# Mutations of a minibinder at its interface with a streptococcal SnoaL-like protein

The target is a SnoaL-like domain-containing protein from Streptococcus.

Target sequence: MTILEHYFYLSDLAVTDKRSLQKLCCLFKDDAIIEANDGHRYSGRREIDSFFTEFFSRNAETRHLYDIRELSDTVQQANWGVVCRRKNGAYIALTGTDIAEVEDGKISHLTITSNN

Starting minibinder: MRLRDLSALFPNDDADFFQDEEGNLLFVHNFTGSRKNAAYLIREEDGRLVAERLFSAPDEDPEAFLERALAAFEEEVRRR

The two are predicted to dock like this:
Amino acid sequence: MTILEHYFYLSDLAVTDKRSLQKLCCLFKDDAIIEANDGHRYSGRREIDSFFTEFFSRNAETRHLYDIRELSDTVQQANWGVVCRRKNGAYIALTGTDIAEVEDGKISHLTITSNN
Amino acid sequence: MRLRDLSALFPNDDADFFQDEEGNLLFVHNFTGSRKNAAYLIREEDGRLVAERLFSAPDEDPEAFLERALAAFEEEVRRR
Repeated sequence: MTILEHYFYLSDLAVTDKRSLQKLCCLFKDDAIIEANDGHRYSGRREIDSFFTEFFSRNAETRHLYDIRELSDTVQQANWGVVCRRKNGAYIALTGTDIAEVEDGKISHLTITSNN
Repeated sequence: MRLRDLSALFPNDDADFFQDEEGNLLFVHNFTGSRKNAAYLIREEDGRLVAERLFSAPDEDPEAFLERALAAFEEEVRRR
């Protein structure tokens, strides 16, 4: 299982399970950086924990679907879609692209681009 | 078959998202960056979203792929 496959698997579980959210955050290096689609940059464990907590807060369930390419030994790209059931009952779907830099078996840098 | 277009809230050029009258979901994603088209049947099972890929076809015209996805979805839903 590639690290981005693990990331997406844990992302769906983390919507309802705090232990899975902790495991998701542990895929990242302590000094990792997330560059989110909103133009914000989240640096370090505390900010990354907050990013995922807020990111998942609107959904009751999600299902990520993806195609992952290993661009090099240290760079992975995912083209993803996600089907969400919001807490208000609405269904939506989003798409995007993640580029992950990997160092020592952990994500050192993640760039998230949303296509909507 | 009657389908509700769920994409109205978040328009997305890379995807189509529909629901039938029984609550089955069709998600069609063109994966623009990877040049992969894929169609999925999605259902709620025990409170979770479960996805089954109906088929994929790289480098196909999105409109033609959508027509094929709609047909496959109808067949799969009827079979169940």

All structures and effects described here come from computational modelling and remain unverified by experiment.

## The loop facing target Thr95 and Asn116

The first candidate introduces N12D into the binder and ranks far worse than the parent sequence, meaning the best design so far, here the starting one. Binder Asn12 lies in a loop, resting against target Thr95 and hydrogen bonding to it, whereas the variant cannot be placed reliably on the target. Aspartate has a similar shape but is charged and cannot donate a hydrogen bond, which suggests that the site prefers a neutral amide.

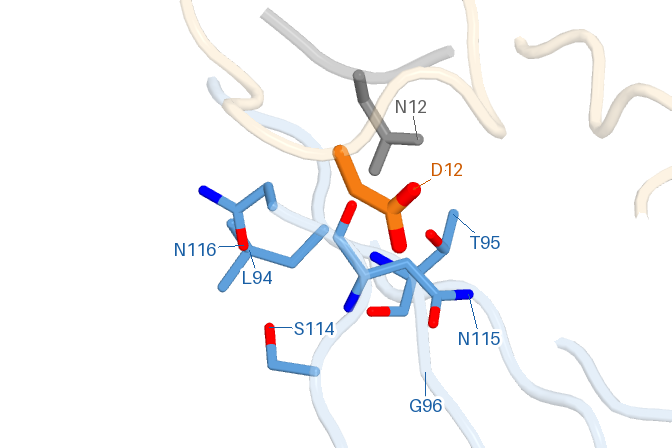
N12D overlaid on the parent pose near target Thr95 and Asn115, with the old side chain in gray, the new one in orange and target residues in blue. Dashes in these pictures mark polar contacts in a single prediction; the text goes by what most predictions agree on, which may be fewer bonds.

P11G, in the same loop, brings a large predicted loss. Binder Pro11 only grazes target Asn116, yet with glycine there the binding mode becomes uncertain. So slight a contact hardly explains the result; more plausibly, proline restrains the loop and helps to position its neighbour Asn12.

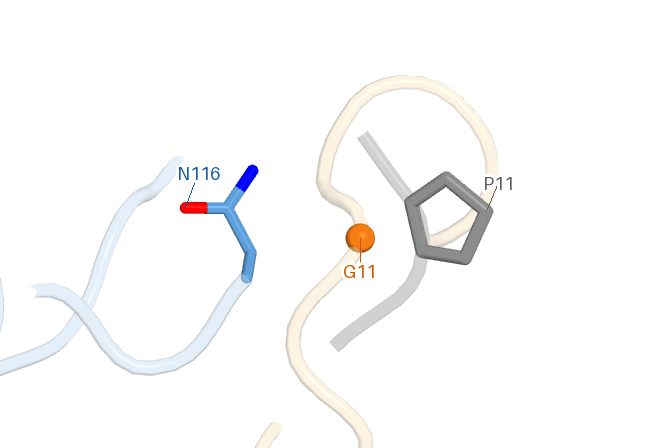
P11G overlaid on the parent pose beside target Asn116.

## The strands over target Val83 and Ala93

With A15L, in the binder's first strand, the modelled interface deteriorates sharply. The alanine sits at the edge of contact with target Thr95, while the leucine reaches target Ala93. Elsewhere, binder His29 leaves target Trp80, and binder Lys36 loses both its packing and its salt bridge with target Asp67. The added bulk may shift the binder enough to cost more than the new contact offers.

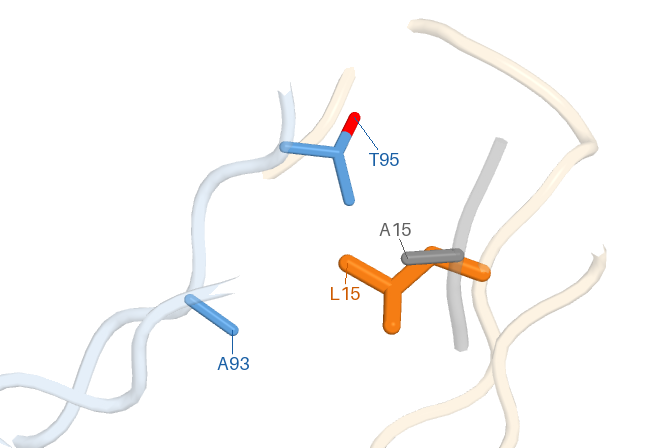
A15L with target Ala93 and Thr95.

The candidate combining R48E and L49Y, both in the fourth strand, is expected to be a much weaker binder. In the parent sequence, Arg48 brushes target Leu13 and Glu61, and Leu49 nestles against target Glu61, Thr62, Arg63 and Val83. The variant has no dependable pose. Glutamate could be repelled by target Glu61, and tyrosine could be too large for the leucine's site, but the two effects cannot be separated.

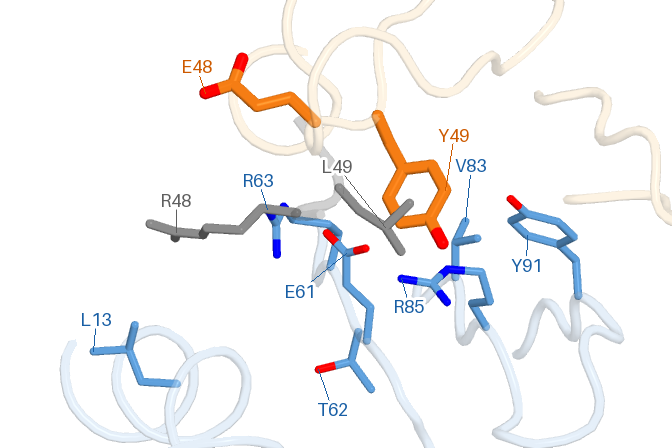
R48E and L49Y with target Glu61, Thr62, Arg63 and Val83.

L25I, in the second strand, ranks far worse. The isoleucine keeps the leucine's contact with target Tyr91 and adds one with Val83, but its surroundings rearrange. Binder Phe17 trades target Tyr91 and Ile92 for Gly81, binder Phe10 moves from target Ile92 to Asn116, and binder Leu49 gains target Tyr91. Branching closer to the backbone may disturb how these hydrophobic side chains fit together.

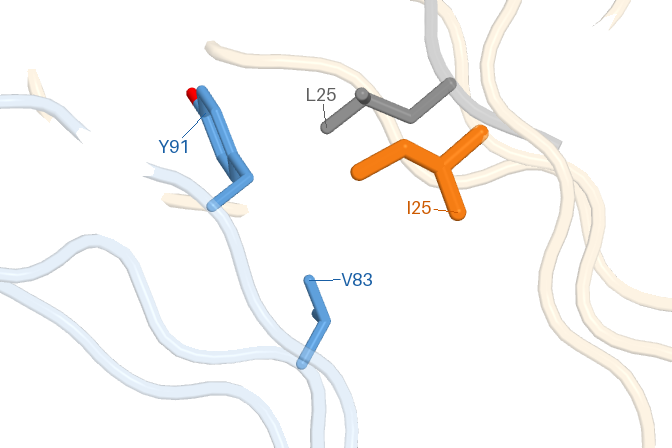
L25I with target Val83 and Tyr91.

## The loop and strands around target Tyr91 and Gly81

A large predicted loss follows the paired loop mutations L6I and P11V. The faint contacts of binder Leu6 with target Tyr91 and of binder Pro11 with target Asn116 both lapse, and binder Phe10 slides from target Ile92 to Ala93. As with P11G, removing the proline may unsettle the loop, although L6I could also contribute.

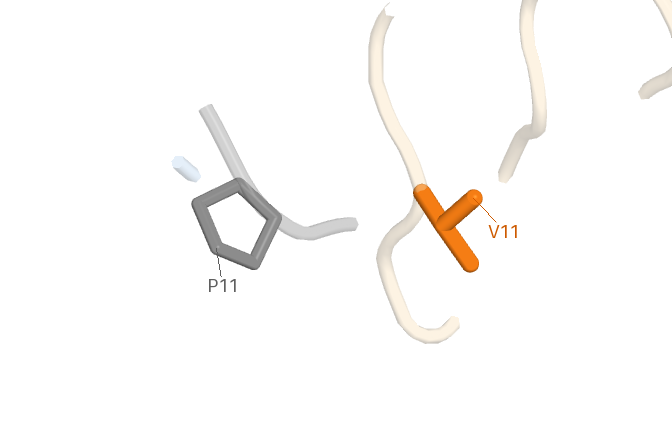
P11V with the parent binder overlaid on the new pose, where no target residue is near enough to be drawn.

When D14N and H29L are made together, the modelled interface improves. In the loop, binder Asp14 had formed a hydrogen bond with target Asn115; the asparagine lies against target Thr95 instead. In the second strand, binder His29 had touched target Trp80 and Thr95, whereas the leucine meets target Leu65 and Gly81. Binder Phe27 also gains target Val82, while binder Phe10 releases target Ile92.

Leucine plausibly suits this nonpolar patch better than histidine, and a neutral residue at position 14 may be easier to shield from water. Neither mutation is tested alone, so the gain belongs to the pair. Both are carried forward in the new parent sequence.

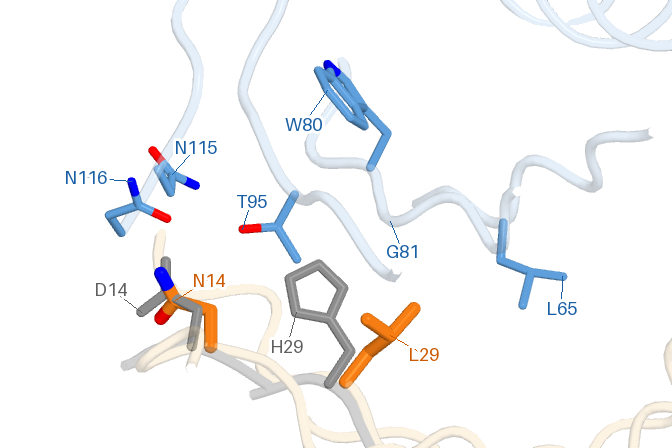
D14N and H29L with target Leu65, Trp80, Gly81, Thr95 and Asn115.

The combination of R48E and L49V ranks far worse than this parent. Binder Arg48 now lies against target Glu61, and binder Leu49 reaches target Tyr91 as well as its earlier partners, but the variant finds no well-defined position. Valine may underfill the site. R48E is common to both mutated pairs at these positions, however, so charge repulsion is an equally possible cause and the tolerance of position 49 remains unresolved.

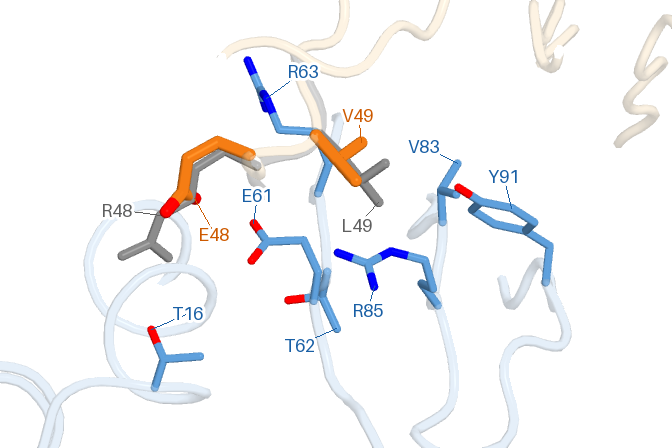
R48E and L49V overlaid on the parent pose, with target Glu61, Arg63, Val83 and Tyr91.

Q19L, in the first strand, leaves the ranking essentially unchanged and is not retained. The glutamine only skims target Tyr91, and the leucine makes no persistent contact. A hydrophobic side chain apparently offers little this far toward the rim.

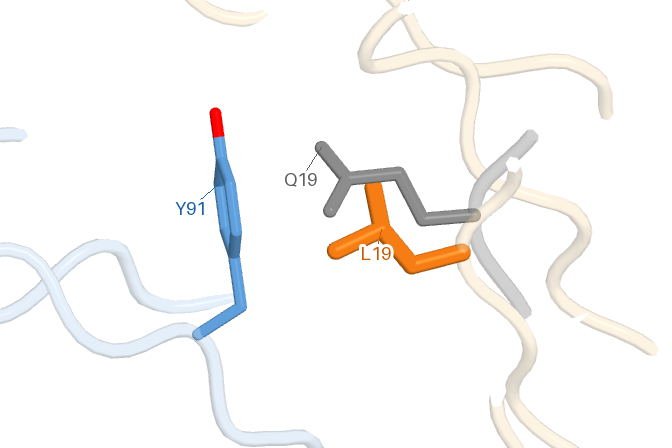
Q19L near target Tyr91.

F17L, in the same strand, yields a predicted gain. Binder Phe17 covers target Val83, Tyr91 and Ala93; the leucine keeps Val83 and Ala93 and gives up Tyr91. Binder Ala51 additionally comes into contact with target Leu65. A smaller side chain that is still hydrophobic may let the binder settle more closely over this surface. The candidate becomes the parent sequence, which now carries D14N, F17L and H29L.

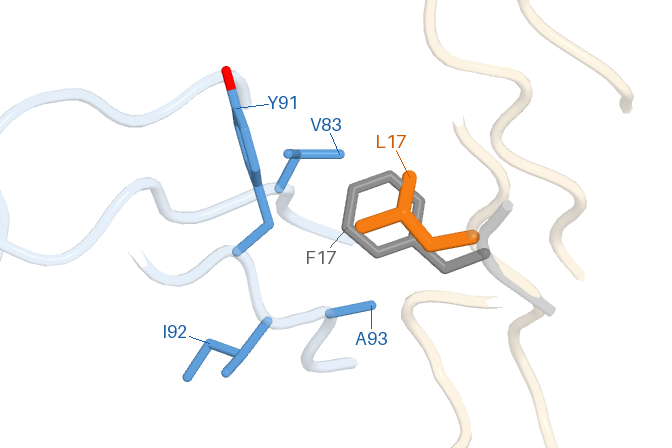
F17L with target Val83, Tyr91, Ile92 and Ala93.

## The surface around target Arg63, Arg69 and Arg85

With E44K in the third strand and A51Y in the fourth, the modelled interface deteriorates markedly. Binder Glu44 forms a salt bridge with target Arg85, while the lysine, bearing the same charge as that arginine, makes no lasting contact. Tyr51 keeps the alanine's contact with target Arg63 but not with Leu65.

Further away, binder Gly33 loses its backbone hydrogen bond to target Arg69, binder Leu29 shifts from target Gly81 to Leu65, and binder Phe10 meets target Ala93. Repulsion at position 44, crowding at position 51, or both could displace the binder in this way.

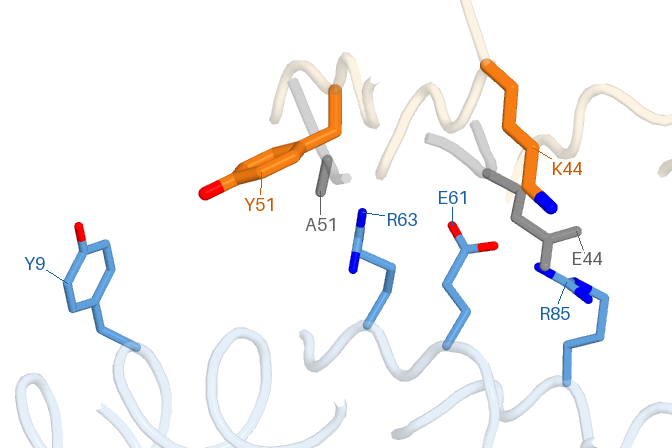
E44K and A51Y with the parent binder overlaid on the new pose, near target Arg63 and Arg85.

The loop mutation G33E produces no appreciable predicted gain or loss. Glu33 preserves the backbone hydrogen bond to target Arg69, adds one to Asn79, and leans on target Gln77 and Asn79. Binder Ser34 meanwhile loses its own hydrogen bond to target Asn79, so the changes may roughly cancel. The parent keeps its glycine.

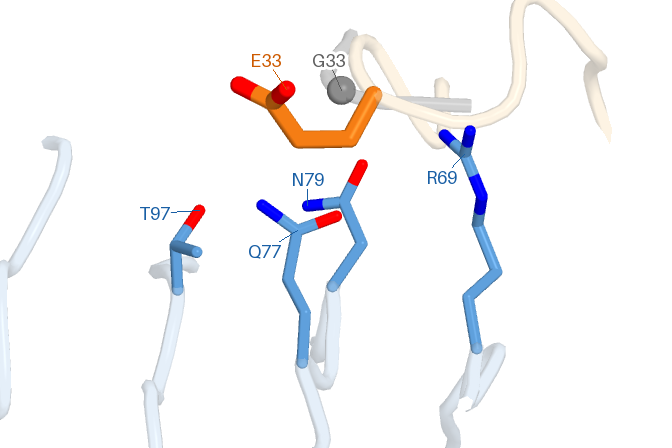
G33E with target Arg69, Gln77 and Asn79.

## The patch centred on target Leu65 and Gly81

A candidate bearing F27D and A51R is expected to bind far more weakly. Binder Phe27, in the second strand, spreads across target Leu65, Gly81, Val82, Val83 and Ala93, and binder Ala51 fits against target Arg63 and Leu65. No credible complex emerges for the variant. Aspartate would put a charge on a nonpolar surface, and arginine would add bulk and a like charge beside target Arg63; either could be responsible.

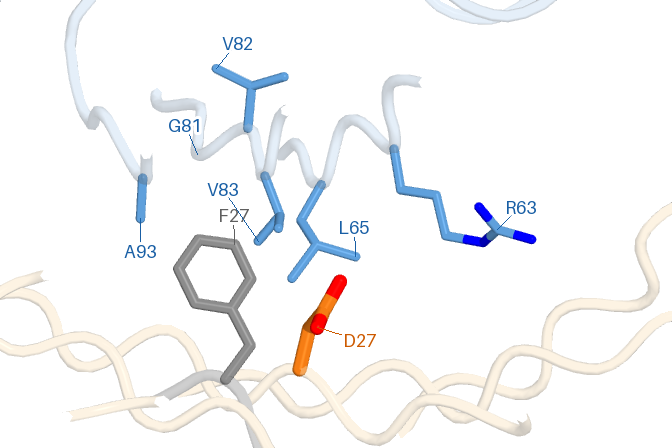
F27D with target Leu65, Gly81, Val82, Val83 and Ala93.

L29D together with E44Y also ranks far worse. In the parent, Leu29 covers target Gly81 and Glu44 pairs with target Arg85, but the variant's placement is unreliable. Glycine has no side chain to compensate a buried carboxylate, making the aspartate a plausible cause. The tyrosine's bulk and lack of charge may matter as well.

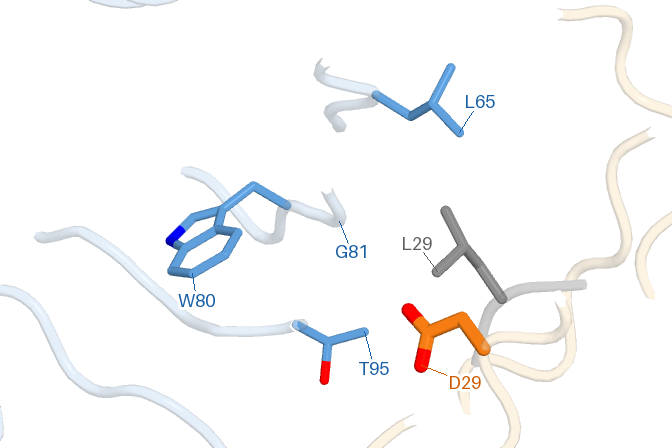
L29D with target Leu65, Trp80, Gly81 and Thr95.

## The margins of target Val83 and Tyr91

The candidate with F10E and I42V ranks about level with the parent sequence, which stays in place. Loop position 10 has no consistent target contact as either phenylalanine or glutamate, and third-strand Val42 touches target Val83 just as the isoleucine does. Binder Gly33 gains a backbone hydrogen bond to target Asn79, while binder Ser34 and Leu49 settle against target Asp67 and Tyr91 respectively, all without evident benefit.

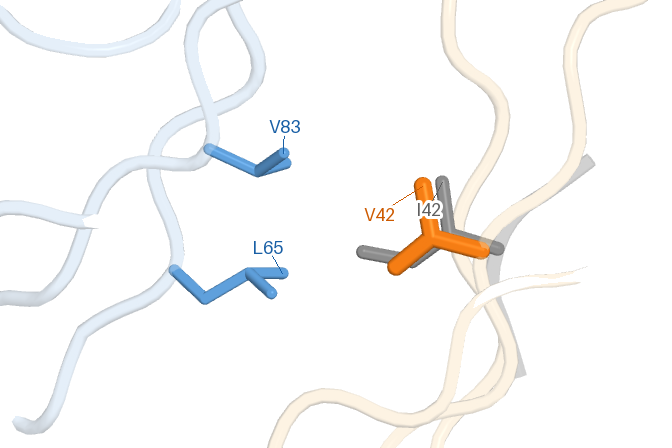
I42V with target Leu65 and Val83.

Pairing L6F with E44L makes little difference to the modelled interface, and neither is adopted. Binder Phe6 rests on target Tyr91, as the parent's leucine now does. Leu44 replaces the salt bridge to target Arg85 with nonpolar contact against that residue, and binder Arg48 forms a salt bridge with target Glu61. The Glu44 salt bridge therefore seems replaceable, at least in this combination.

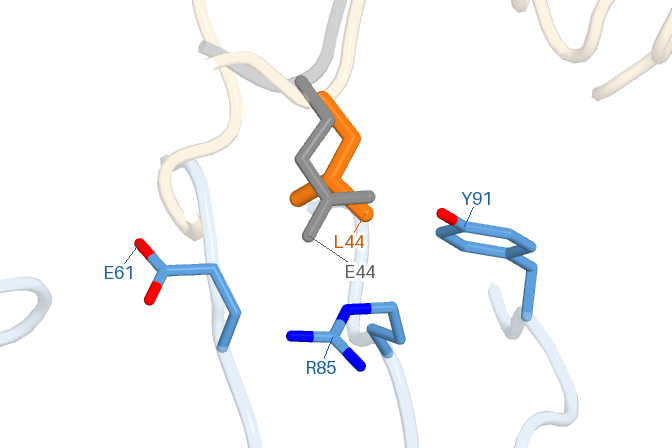
E44L with target Glu61, Arg85 and Tyr91.

F10R and L17V together give a large predicted loss. Binder position 10 remains without a stable partner, and Val17 retains target Ala93 but no longer reaches Val83. Binder Phe27 loses target Ala93, and binder Leu29 moves from target Gly81 to Leu65. Binder Asn14 leaves target Thr95 for Asn79 and a hydrogen bond to the backbone of Gly96. Valine may be too short to support the hydrophobic cluster, though an effect of the arginine cannot be excluded.

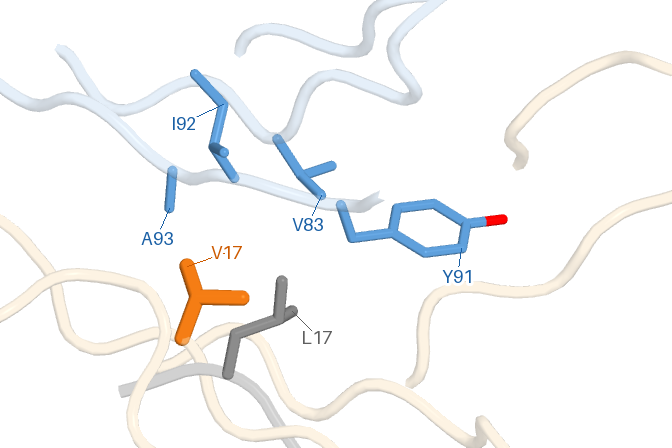
L17V with target Val83, Tyr91, Ile92 and Ala93.

With L6V and I42V, the ranking hardly moves and the parent is kept. Binder Val6 still meets target Tyr91, Val42 only just reaches target Val83, and binder Leu17 exchanges target Ala93 for Tyr91. Both mutated positions appear to tolerate a smaller hydrophobic side chain.

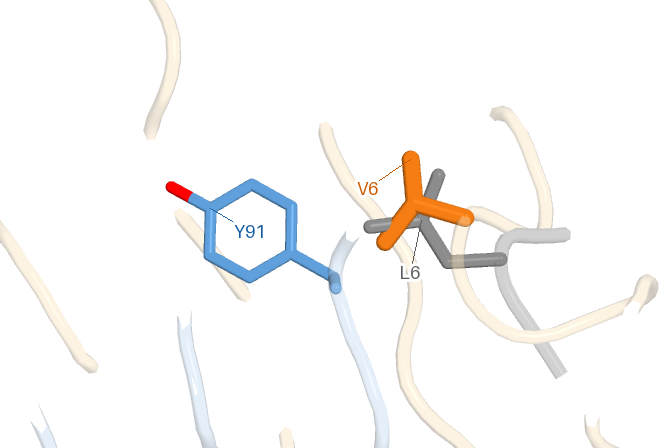
L6V beside target Tyr91.

A51L, made alone, ranks worse. The leucine touches target Arg63 and Leu65, as the alanine does, while binder Leu17 gains target Tyr91 and Ile92 and binder Ser34 packs against target Asp67. These contacts do not explain the decline. Limited room is a reasonable inference, since the candidates with tyrosine or arginine here also lose ground, albeit alongside other mutations.

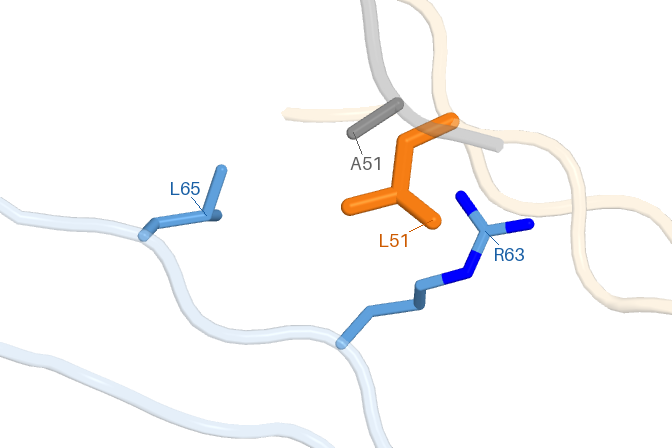
A51L with target Arg63 and Leu65.

## The resulting design and the target's preferences

The best design carries D14N, F17L and H29L. It ranks better than the starting sequence, and its interface is predicted with confidence.

Final sequence: MRLRDLSALFPNDNADLFQDEEGNLLFVLNFTGSRKNAAYLIREEDGRLVAERLFSAPDEDPEAFLERALAAFEEEVRRR

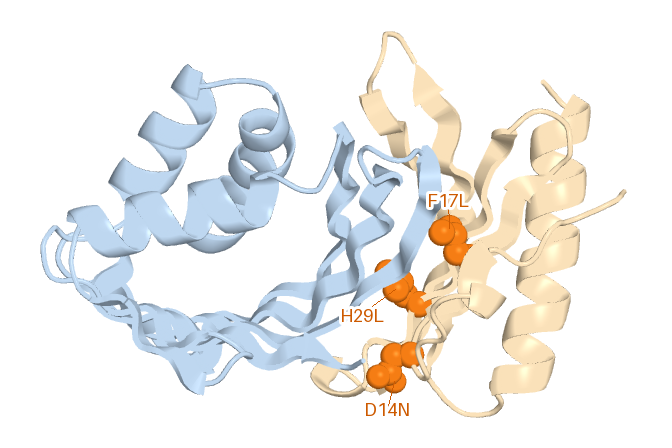
The whole final complex, with the target in pale blue, the binder in pale orange and the side chains that differ from the start as orange spheres.

The predictions favor a closely fitted hydrophobic surface over target Leu65, Gly81, Val83, Tyr91 and Ala93. Binder Phe27 lies at its centre, with leucines at positions 17, 25, 29 and 49, while binder Phe31 and Tyr40 extend the cover around target Leu65. Shape appears to matter more than size: leucine is preferred to phenylalanine at position 17 and to isoleucine at 25, and small residues are favored at 15 and 51.

Around this core, the models favor Pro11 and a neutral Asn12 in the binder loop facing target Thr95, with Asn14 supported only in combination with Leu29. Binder Lys36 and Glu44 pair with target Asp67 and Arg85, and the backbone of binder position 33 bonds to target Arg69. Binder positions 6, 10, 19, 33, 42 and 44 each accept some substitutions without a predicted gain.

The predictions argue against aspartate at binder position 12, removal of Pro11 and added bulk at 15 or 51. On the less certain evidence of paired mutations, they also disfavor valine at 17, acidic residues at 27 or 29, and like charges facing target Glu61, Arg63 or Arg85.